The target is 5-carboxymethyl-2-hydroxymuconate Delta-isomerase from Pseudomonas aeruginosa: MPHLVIEATANLRLETSPGELLEQANAALFASGQFGEADIKSRFVTLEAYRQGTAAVERAYLHACLSILDGRDAATRQALGESLCEVLAGAVAGGGEEGVQVSGGEEGVQV

The starting binder is a nanobody (VHH): EVQLVESGGGLVQAGGSLRLSCVASGITFRRSITAWYRQPPGNERDWVATIISDITLYADSVKGRFTVSRDNAKNTLYLQMNSLEPEDTATYYCWDNKEIIWGQGTLVTVSS

Modelled complex:
Amino acid sequence: MPHLVIEATANLRLETSPGELLEQANAALFASGQFGEADIKSRFVTLEAYRQGTAAVERAYLHACLSILDGRDAATRQALGESLCEVLAGAVAGGGEEGVQVSGGEEGVQV
Amino acid sequence: EVQLVESGGGLVQAGGSLRLSCVASGITFRRSITAWYRQPPGNERDWVATIISDITLYADSVKGRFTVSRDNAKNTLYLQMNSLEPEDTATYYCWDNKEIIWGQGTLVTVSS
Repeated sequence: MPHLVIEATANLRLETSPGELLEQANAALFASGQFGEADIKSRFVTLEAYRQGTAAVERAYLHACLSILDGRDAATRQALGESLCEVLAGAVAGGGEEGVQVSGGEEGVQV
Repeated sequence: EVQLVESGGGLVQAGGSLRLSCVASGITFRRSITAWYRQPPGNERDWVATIISDITLYADSVKGRFTVSRDNAKNTLYLQMNSLEPEDTATYYCWDNKEIIWGQGTLVTVSS
């Protein structure tokens, strides 16, 4: 069953509400043709403690981890990842940083 | 206001071809996830094809027969349907992920 977790640092400015983002993400996953509509489960988590890199500069990030139980080929996994990246990019005000990771049958791998 | 308008539907004999168009206004298809769905008479809406950037995805039932494409200059999504079968009879809908909206639909009827 597909499980999506979107994690955002608390300092990240979003142009879409978390609920709208989850709606768009679920719709994008359904439009991949890979999942039954009712099987797609997603949640949004605000990160209160976070750090990117070692520099003394304020940064923010947005990370999606899609966990899927079935083995799929690389082209399909790439399409899922690009779908989520497009959704996340559309939600970030001012061109913030984003990352989308997709893995089969386990929690995703950060890139 | 955001609108999606489908066209190109009609009556065609089995084995024939049709090309559907969807023109968007109020949004830009560039950098969007866009798709075609279809609803057979008396049935639920089914996914047909999706385009993401340069990636195209197809339902197994249409793979090899249908081609989705997009002309960003004309803000238009296309569906080329070849080797049509009676089972392809449906109202075809254009869909966009940015606004999560549907067009009004265009009817395709494939006769034996």

The site is mostly helical and spans two stretches of the target, around Gln24 to Gly33 and Gln78 to Val87. The nanobody's CDR3 and framework Trp47 meet the first stretch, CDR1 meets the second, and CDR2 reaches both. Numbering is sequential along each chain and follows no antibody scheme. All structures and changes in binding are computed predictions, and none has been checked by experiment.

The first variant is p.Ile55Lys, at a CDR2 residue that rests against target Ala79 and Glu82. It is predicted to bind far more weakly than the starting design. No reliable bound arrangement emerges. Lysine could in principle pair with the glutamate, but the position seems to need the compact, nonpolar shape of isoleucine.

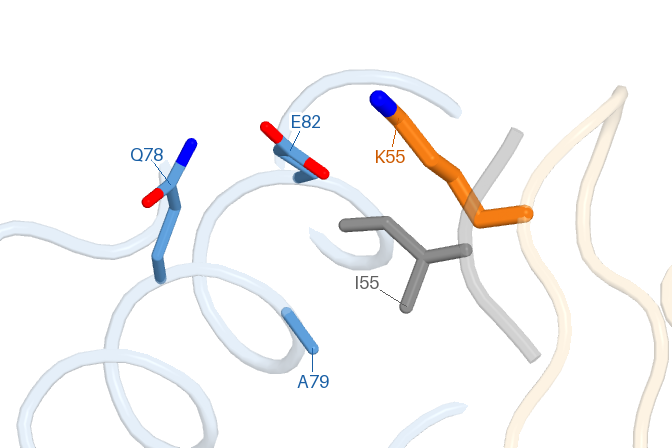
The p.Ile55Lys swap near target Gln78, Ala79 and Glu82, with the old side chain gray, the new one orange and target residues blue. The close-ups each come from a single predicted structure, whose polar contacts are dashed; only those that persist from model to model count as bonds in the text.

In p.Ile33Lys + p.Ile55Asn, the same CDR2 position changes along with CDR1 Ile33, which lies against target Ser83 and Glu86. The predicted effect is strongly negative. The binder has no dependable placement, possibly because polar groups replace nonpolar cover on the helix, though the swaps cannot be judged separately.

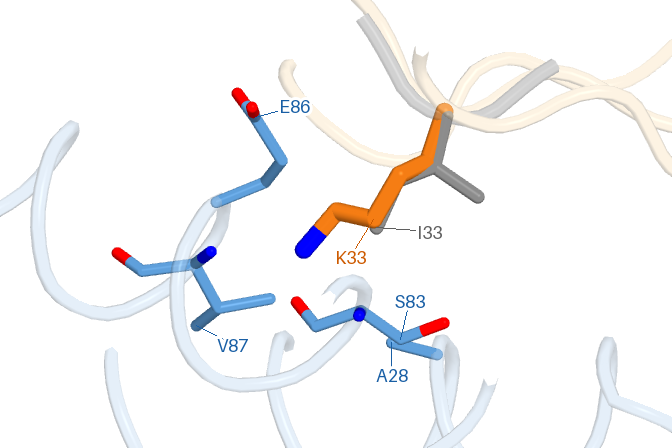
The p.Ile33Lys swap, laid onto the earlier pose, near target Ala28, Ser83, Glu86 and Val87.

The swap p.Asn97Ala shortens a CDR3 residue that touches target Ala28. Predicted binding is essentially unchanged, and the starting design stays in place. Ala97 touches target Ala27 instead. Binder Tyr37 gains a hydrogen bond to the target's Phe30 backbone, while binder Ile33 and Leu57 reach target Ala28 and Thr76, respectively. Meanwhile, binder Trp47 loses its hold on target Ala31, and binder Ile52 leaves target Glu82. The gains and losses appear to cancel.

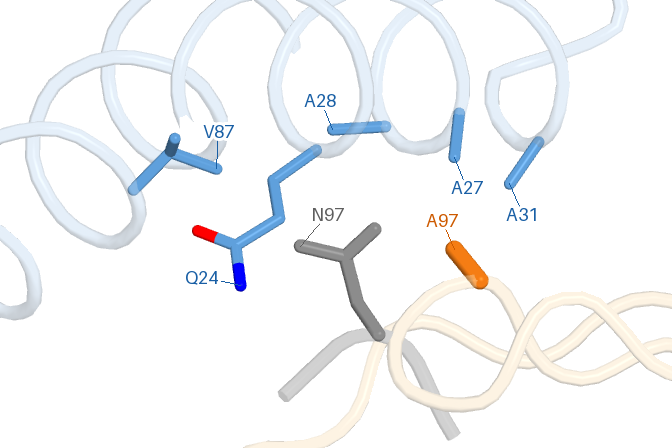
The p.Asn97Ala swap near target Gln24, Ala27, Ala28 and Ala31.

CDR2 Ile52, which packs against target Glu82 and Ser83, is replaced in p.Ile52Asn. This variant is predicted to bind much more weakly. Its position on the target is uncertain. Asparagine is similar in size but polar, which suggests that nonpolar packing matters here even though the target residues are themselves polar.

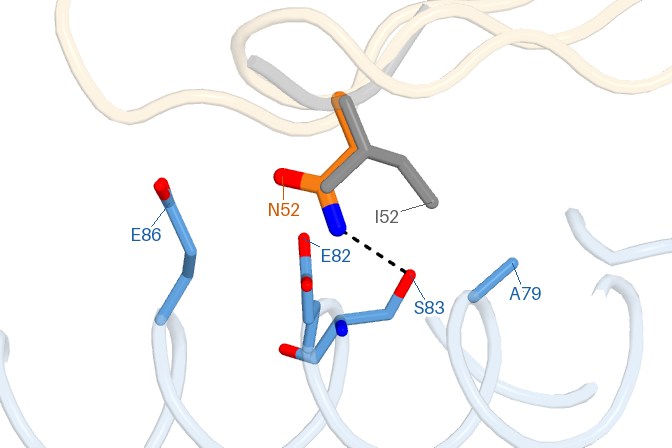
The p.Ile52Asn swap near target Ala79, Glu82, Ser83 and Glu86.

The variant p.Thr50Asp + p.Ile100Asn alters CDR2 Thr50, which touches target Ala31 and hydrogen-bonds to its backbone, and CDR3 Ile100, which lies against target Glu23 and Gln24. The predicted effect is large and negative. No convincing complex forms in the model. Aspartate normally cannot donate a hydrogen bond as threonine does, and its charge is costly to bury, but Asn100 may also contribute.

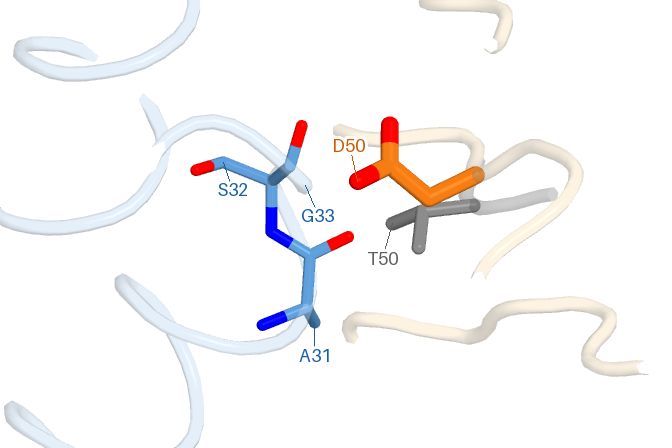
The p.Thr50Asp swap near target Ala31, Ser32 and Gly33.

In p.Ser53Thr + p.Ile100Gly, CDR2 Ser53, which only grazes target Glu82 and Glu86, gains a methyl group, and Ile100 gives up the side chain that meets target Glu23 and Gln24. The pair is predicted to bind more tightly and becomes the best design so far. Thr53 hydrogen-bonds to target Glu82, Gly100 makes no lasting contact, and binder Lys98 gains a hydrogen bond to the target's Gly90 backbone. The branched threonine may orient its hydroxyl better, or glycine may let CDR3 settle differently; neither swap is tested alone.

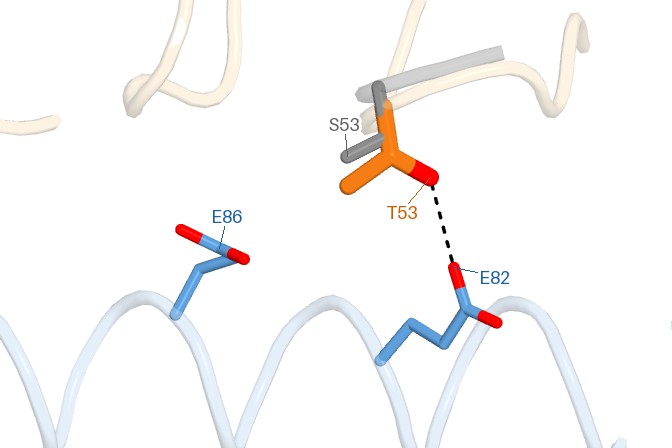
The p.Ser53Thr swap near target Glu82 and Glu86.

On this background, p.Ile55Leu changes the branching of a side chain that now touches target Gln78, Ala79 and Glu82. The predicted effect is strongly negative. Leu55 sits further along the helix, against target Glu82, Ser83 and Glu86, and the new hydrogen bonds from binder Thr53 and Lys98 both disappear. Because the two residues are isomers, shape probably matters here as well as hydrophobicity.

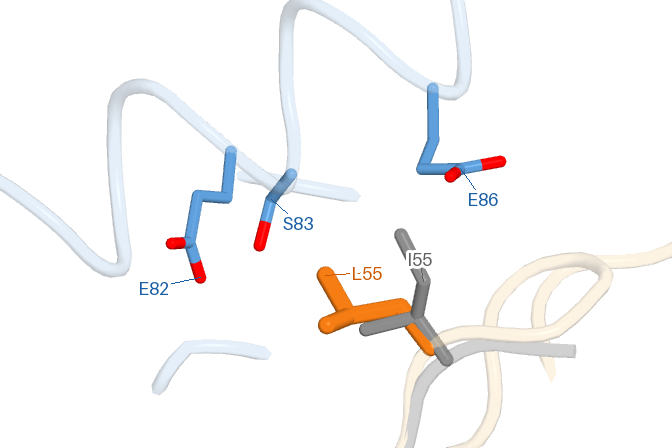
The p.Ile55Leu swap, with the old binder laid onto the new pose, near target Glu82, Ser83 and Glu86.

The variant p.Thr50Leu + p.Ile55Val changes the residue bonded to the target's Ala31 backbone and the one covering target Gln78, Ala79 and Glu82. It is predicted to bind far more weakly than the best design so far. The model cannot place it with confidence. Leucine adds bulk and lacks the hydroxyl of threonine, while valine has less reach than isoleucine; either could be responsible.

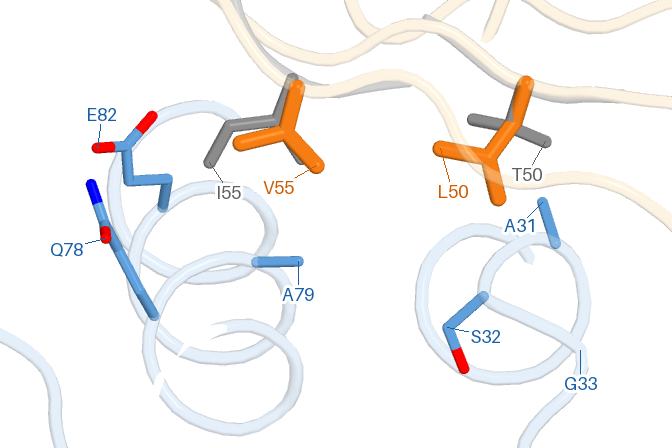
The p.Thr50Leu and p.Ile55Val swaps, laid onto the earlier pose, near target Ala31, Ser32, Ala79 and Glu82.

The swap p.Thr34Gln falls on a CDR1 residue with no persistent target contact. Its predicted effect is positive, and it is carried forward with Thr53 and Gly100 in the best design so far. Gln34 also stays clear of the target, so the contacts do not explain the gain. An indirect effect on the nanobody's own structure is possible.

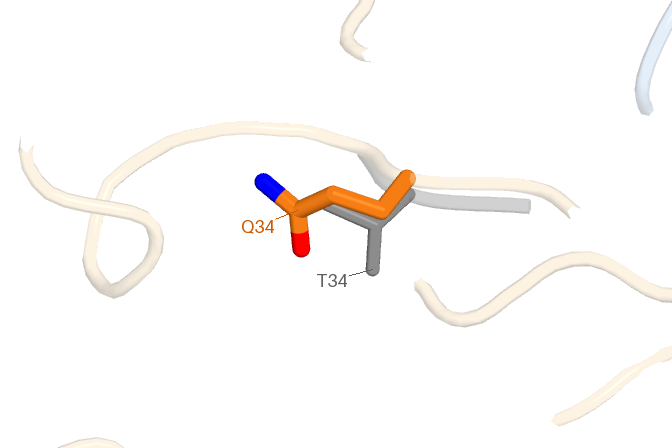
The p.Thr34Gln swap, with no target residue close enough to be drawn.

CDR1 Arg31, which only brushes target Glu86, is replaced in p.Arg31Trp. This variant is predicted to bind more weakly. Trp31 makes the same marginal contact, so packing offers no clear explanation. Removing a positive charge near the acidic helix may cost some longer-range attraction.

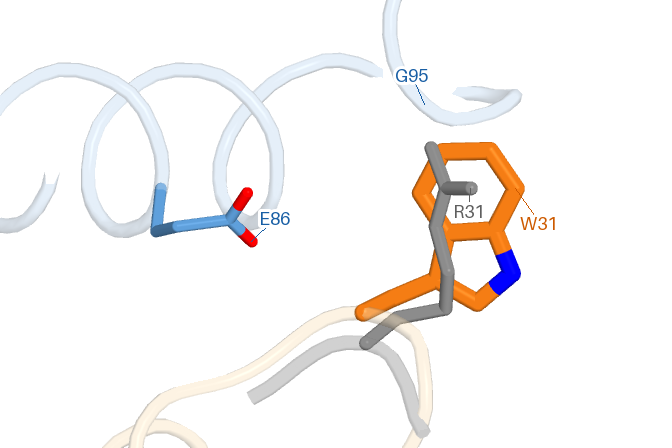
The p.Arg31Trp swap near target Glu86 and Gly95.

In the best design so far, binder Asn97 lies against target Gln24 and hydrogen-bonds to its backbone; p.Asn97Ser shortens it. The predicted effect is large and negative. No trustworthy pose results. Serine may be too short to keep that bond. Alanine was tolerated earlier, but in a design where Asn97 did not yet make the bond, so the position's importance seems to depend on its surroundings.

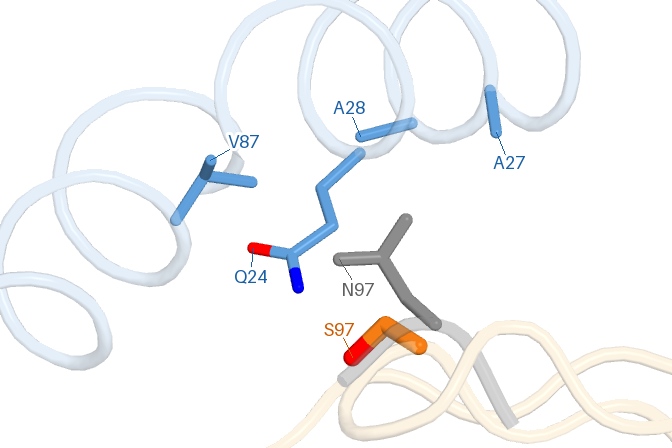
The p.Asn97Ser swap, laid onto the earlier pose, near target Gln24, Ala27 and Ala28.

The swap p.Lys98Val alters a CDR3 residue that touches target Gly90 and hydrogen-bonds through its own backbone to target Gln24. The variant is predicted to bind much more weakly. Val98 keeps the backbone bond but loses Gly90, suggesting that the side chain must be long enough to reach it.

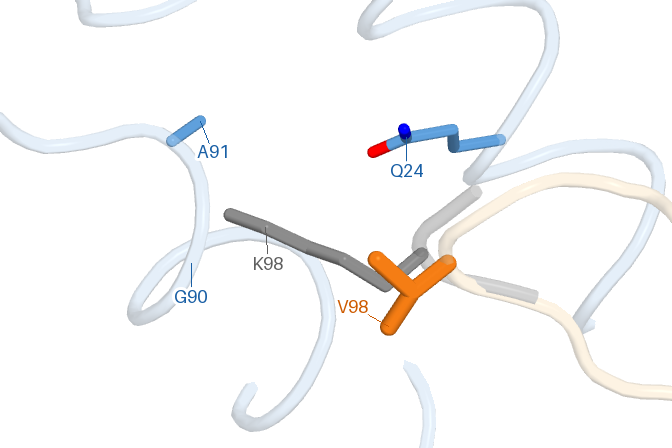
The p.Lys98Val swap near target Gln24, Gly90 and Ala91.

In p.Asp54Glu, a CDR2 residue without a stable target contact is lengthened. The predicted effect is neutral, and the swap is not kept. Glu54 likewise does not engage the target, consistent with an exposed position where an extra methylene matters little.

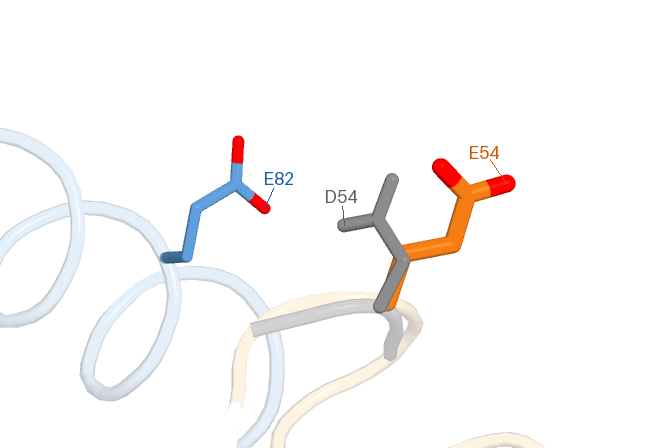
The p.Asp54Glu swap near target Glu82.

The variant p.Asp54Tyr + p.Trp95Val changes that same noncontacting residue together with CDR3 Trp95, which covers target Ala27 and Ala31. Its predicted effect is strongly negative. The binder has no well-defined placement. Small alanines leave room for a broad ring that valine cannot replace, so losing the tryptophan is the likelier cause, although Tyr54 is not ruled out.

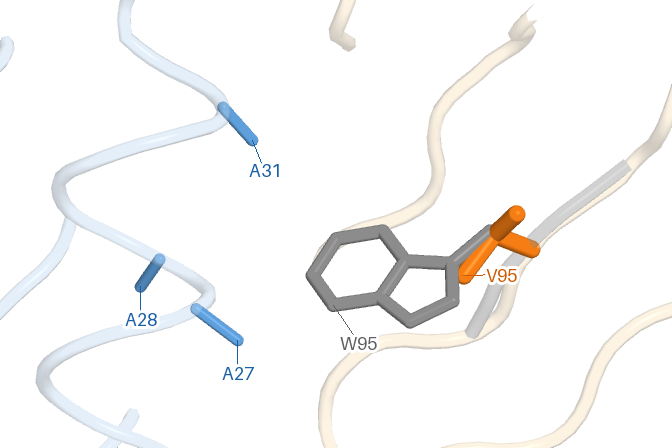
The p.Trp95Val swap, laid onto the earlier pose, near target Ala27, Ala28 and Ala31.

CDR2 Leu57, which sits against target Ser32 and Ala79, is enlarged in p.Leu57Phe. This variant is predicted to bind far more weakly. Phe57 keeps both contacts and adds target Leu80, but binder Tyr37 loses its contact with target Phe30, and binder Asn97 loses its bond to target Gln24. The ring may wedge the binder out of position, giving up more elsewhere than it gains locally.

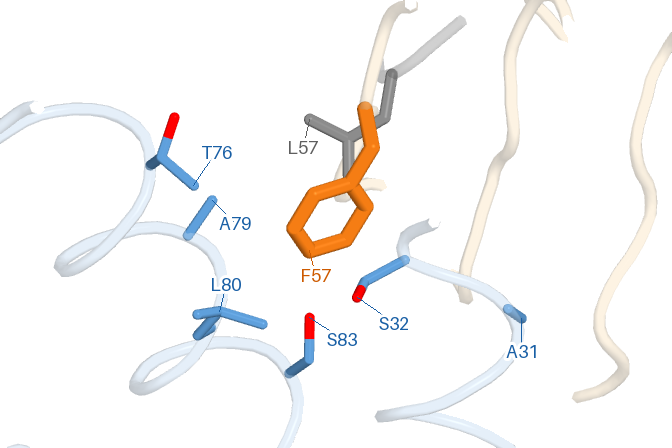
The p.Leu57Phe swap near target Ser32, Ala79 and Leu80.

The swap p.Lys98Tyr replaces the binder residue that reaches target Gly90 and bonds through its backbone to target Gln24. Predicted binding stays about the same, so lysine is retained. Tyr98 preserves both interactions. Together with the valine result, this suggests that reach matters more than charge at this position.

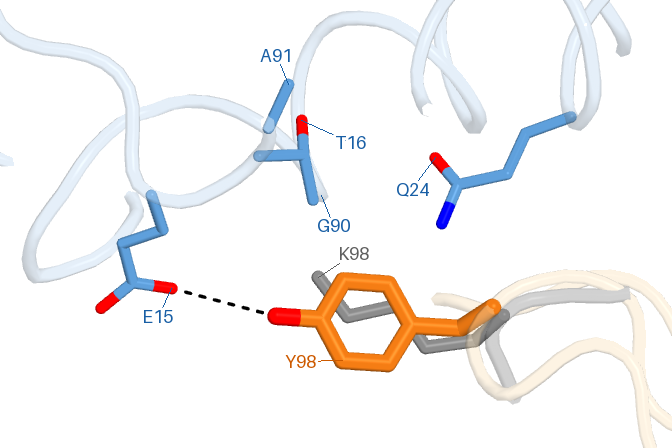
The p.Lys98Tyr swap near target Gln24, Gly90 and Ala91.

The best design overall carries p.Thr34Gln + p.Ser53Thr + p.Ile100Gly and is predicted to bind far more tightly than the starting design. Its interface is modelled with moderate confidence. In this model, Thr53 rests against target Glu86, and its earlier bond to target Glu82 is absent.

Final sequence: EVQLVESGGGLVQAGGSLRLSCVASGITFRRSIQAWYRQPPGNERDWVATIITDITLYADSVKGRFTVSRDNAKNTLYLQMNSLEPEDTATYYCWDNKEGIWGQGTLVTVSS

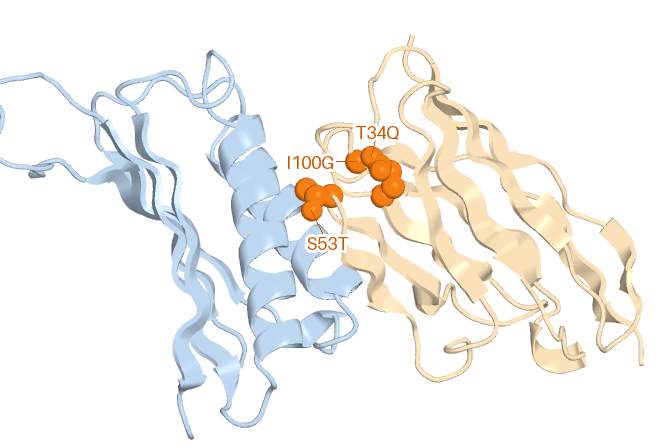
The whole final complex, with the target pale blue, the binder pale orange and side chains that differ from the start as orange spheres.

For this target, the predictions favor closely fitted nonpolar side chains on the helices, supported by hydrogen bonds to the target backbone. Single swaps support binder Ile52 against target Glu82 and Ser83, Ile55 against Ala79 and Glu82, and Leu57 between Ser32 and Ala79. In CDR3, they favor Asn97 bonded to target Gln24 and a long side chain, lysine or tyrosine, at position 98 to reach target Gly90.

Binder Ile33 against target Ser83 and Glu86, the hydroxyl-bearing Thr50 at target Ala31, and the broad Trp95 over target Ala27 and Ala31 also appear worth keeping, though they change only in paired swaps. Framework Tyr37 and Trp47 cover target Phe30 to Gly33 and are never varied. The predictions also favor Gln34, Thr53 together with Gly100, and arginine over tryptophan at binder position 31, while position 54 accepts either acidic residue. They argue against polar or charged replacements for the CDR2 isoleucines, altered branching at 55, extra bulk at 57, and shorter side chains at 97 and 98 once those residues engage target Gln24 and Gly90.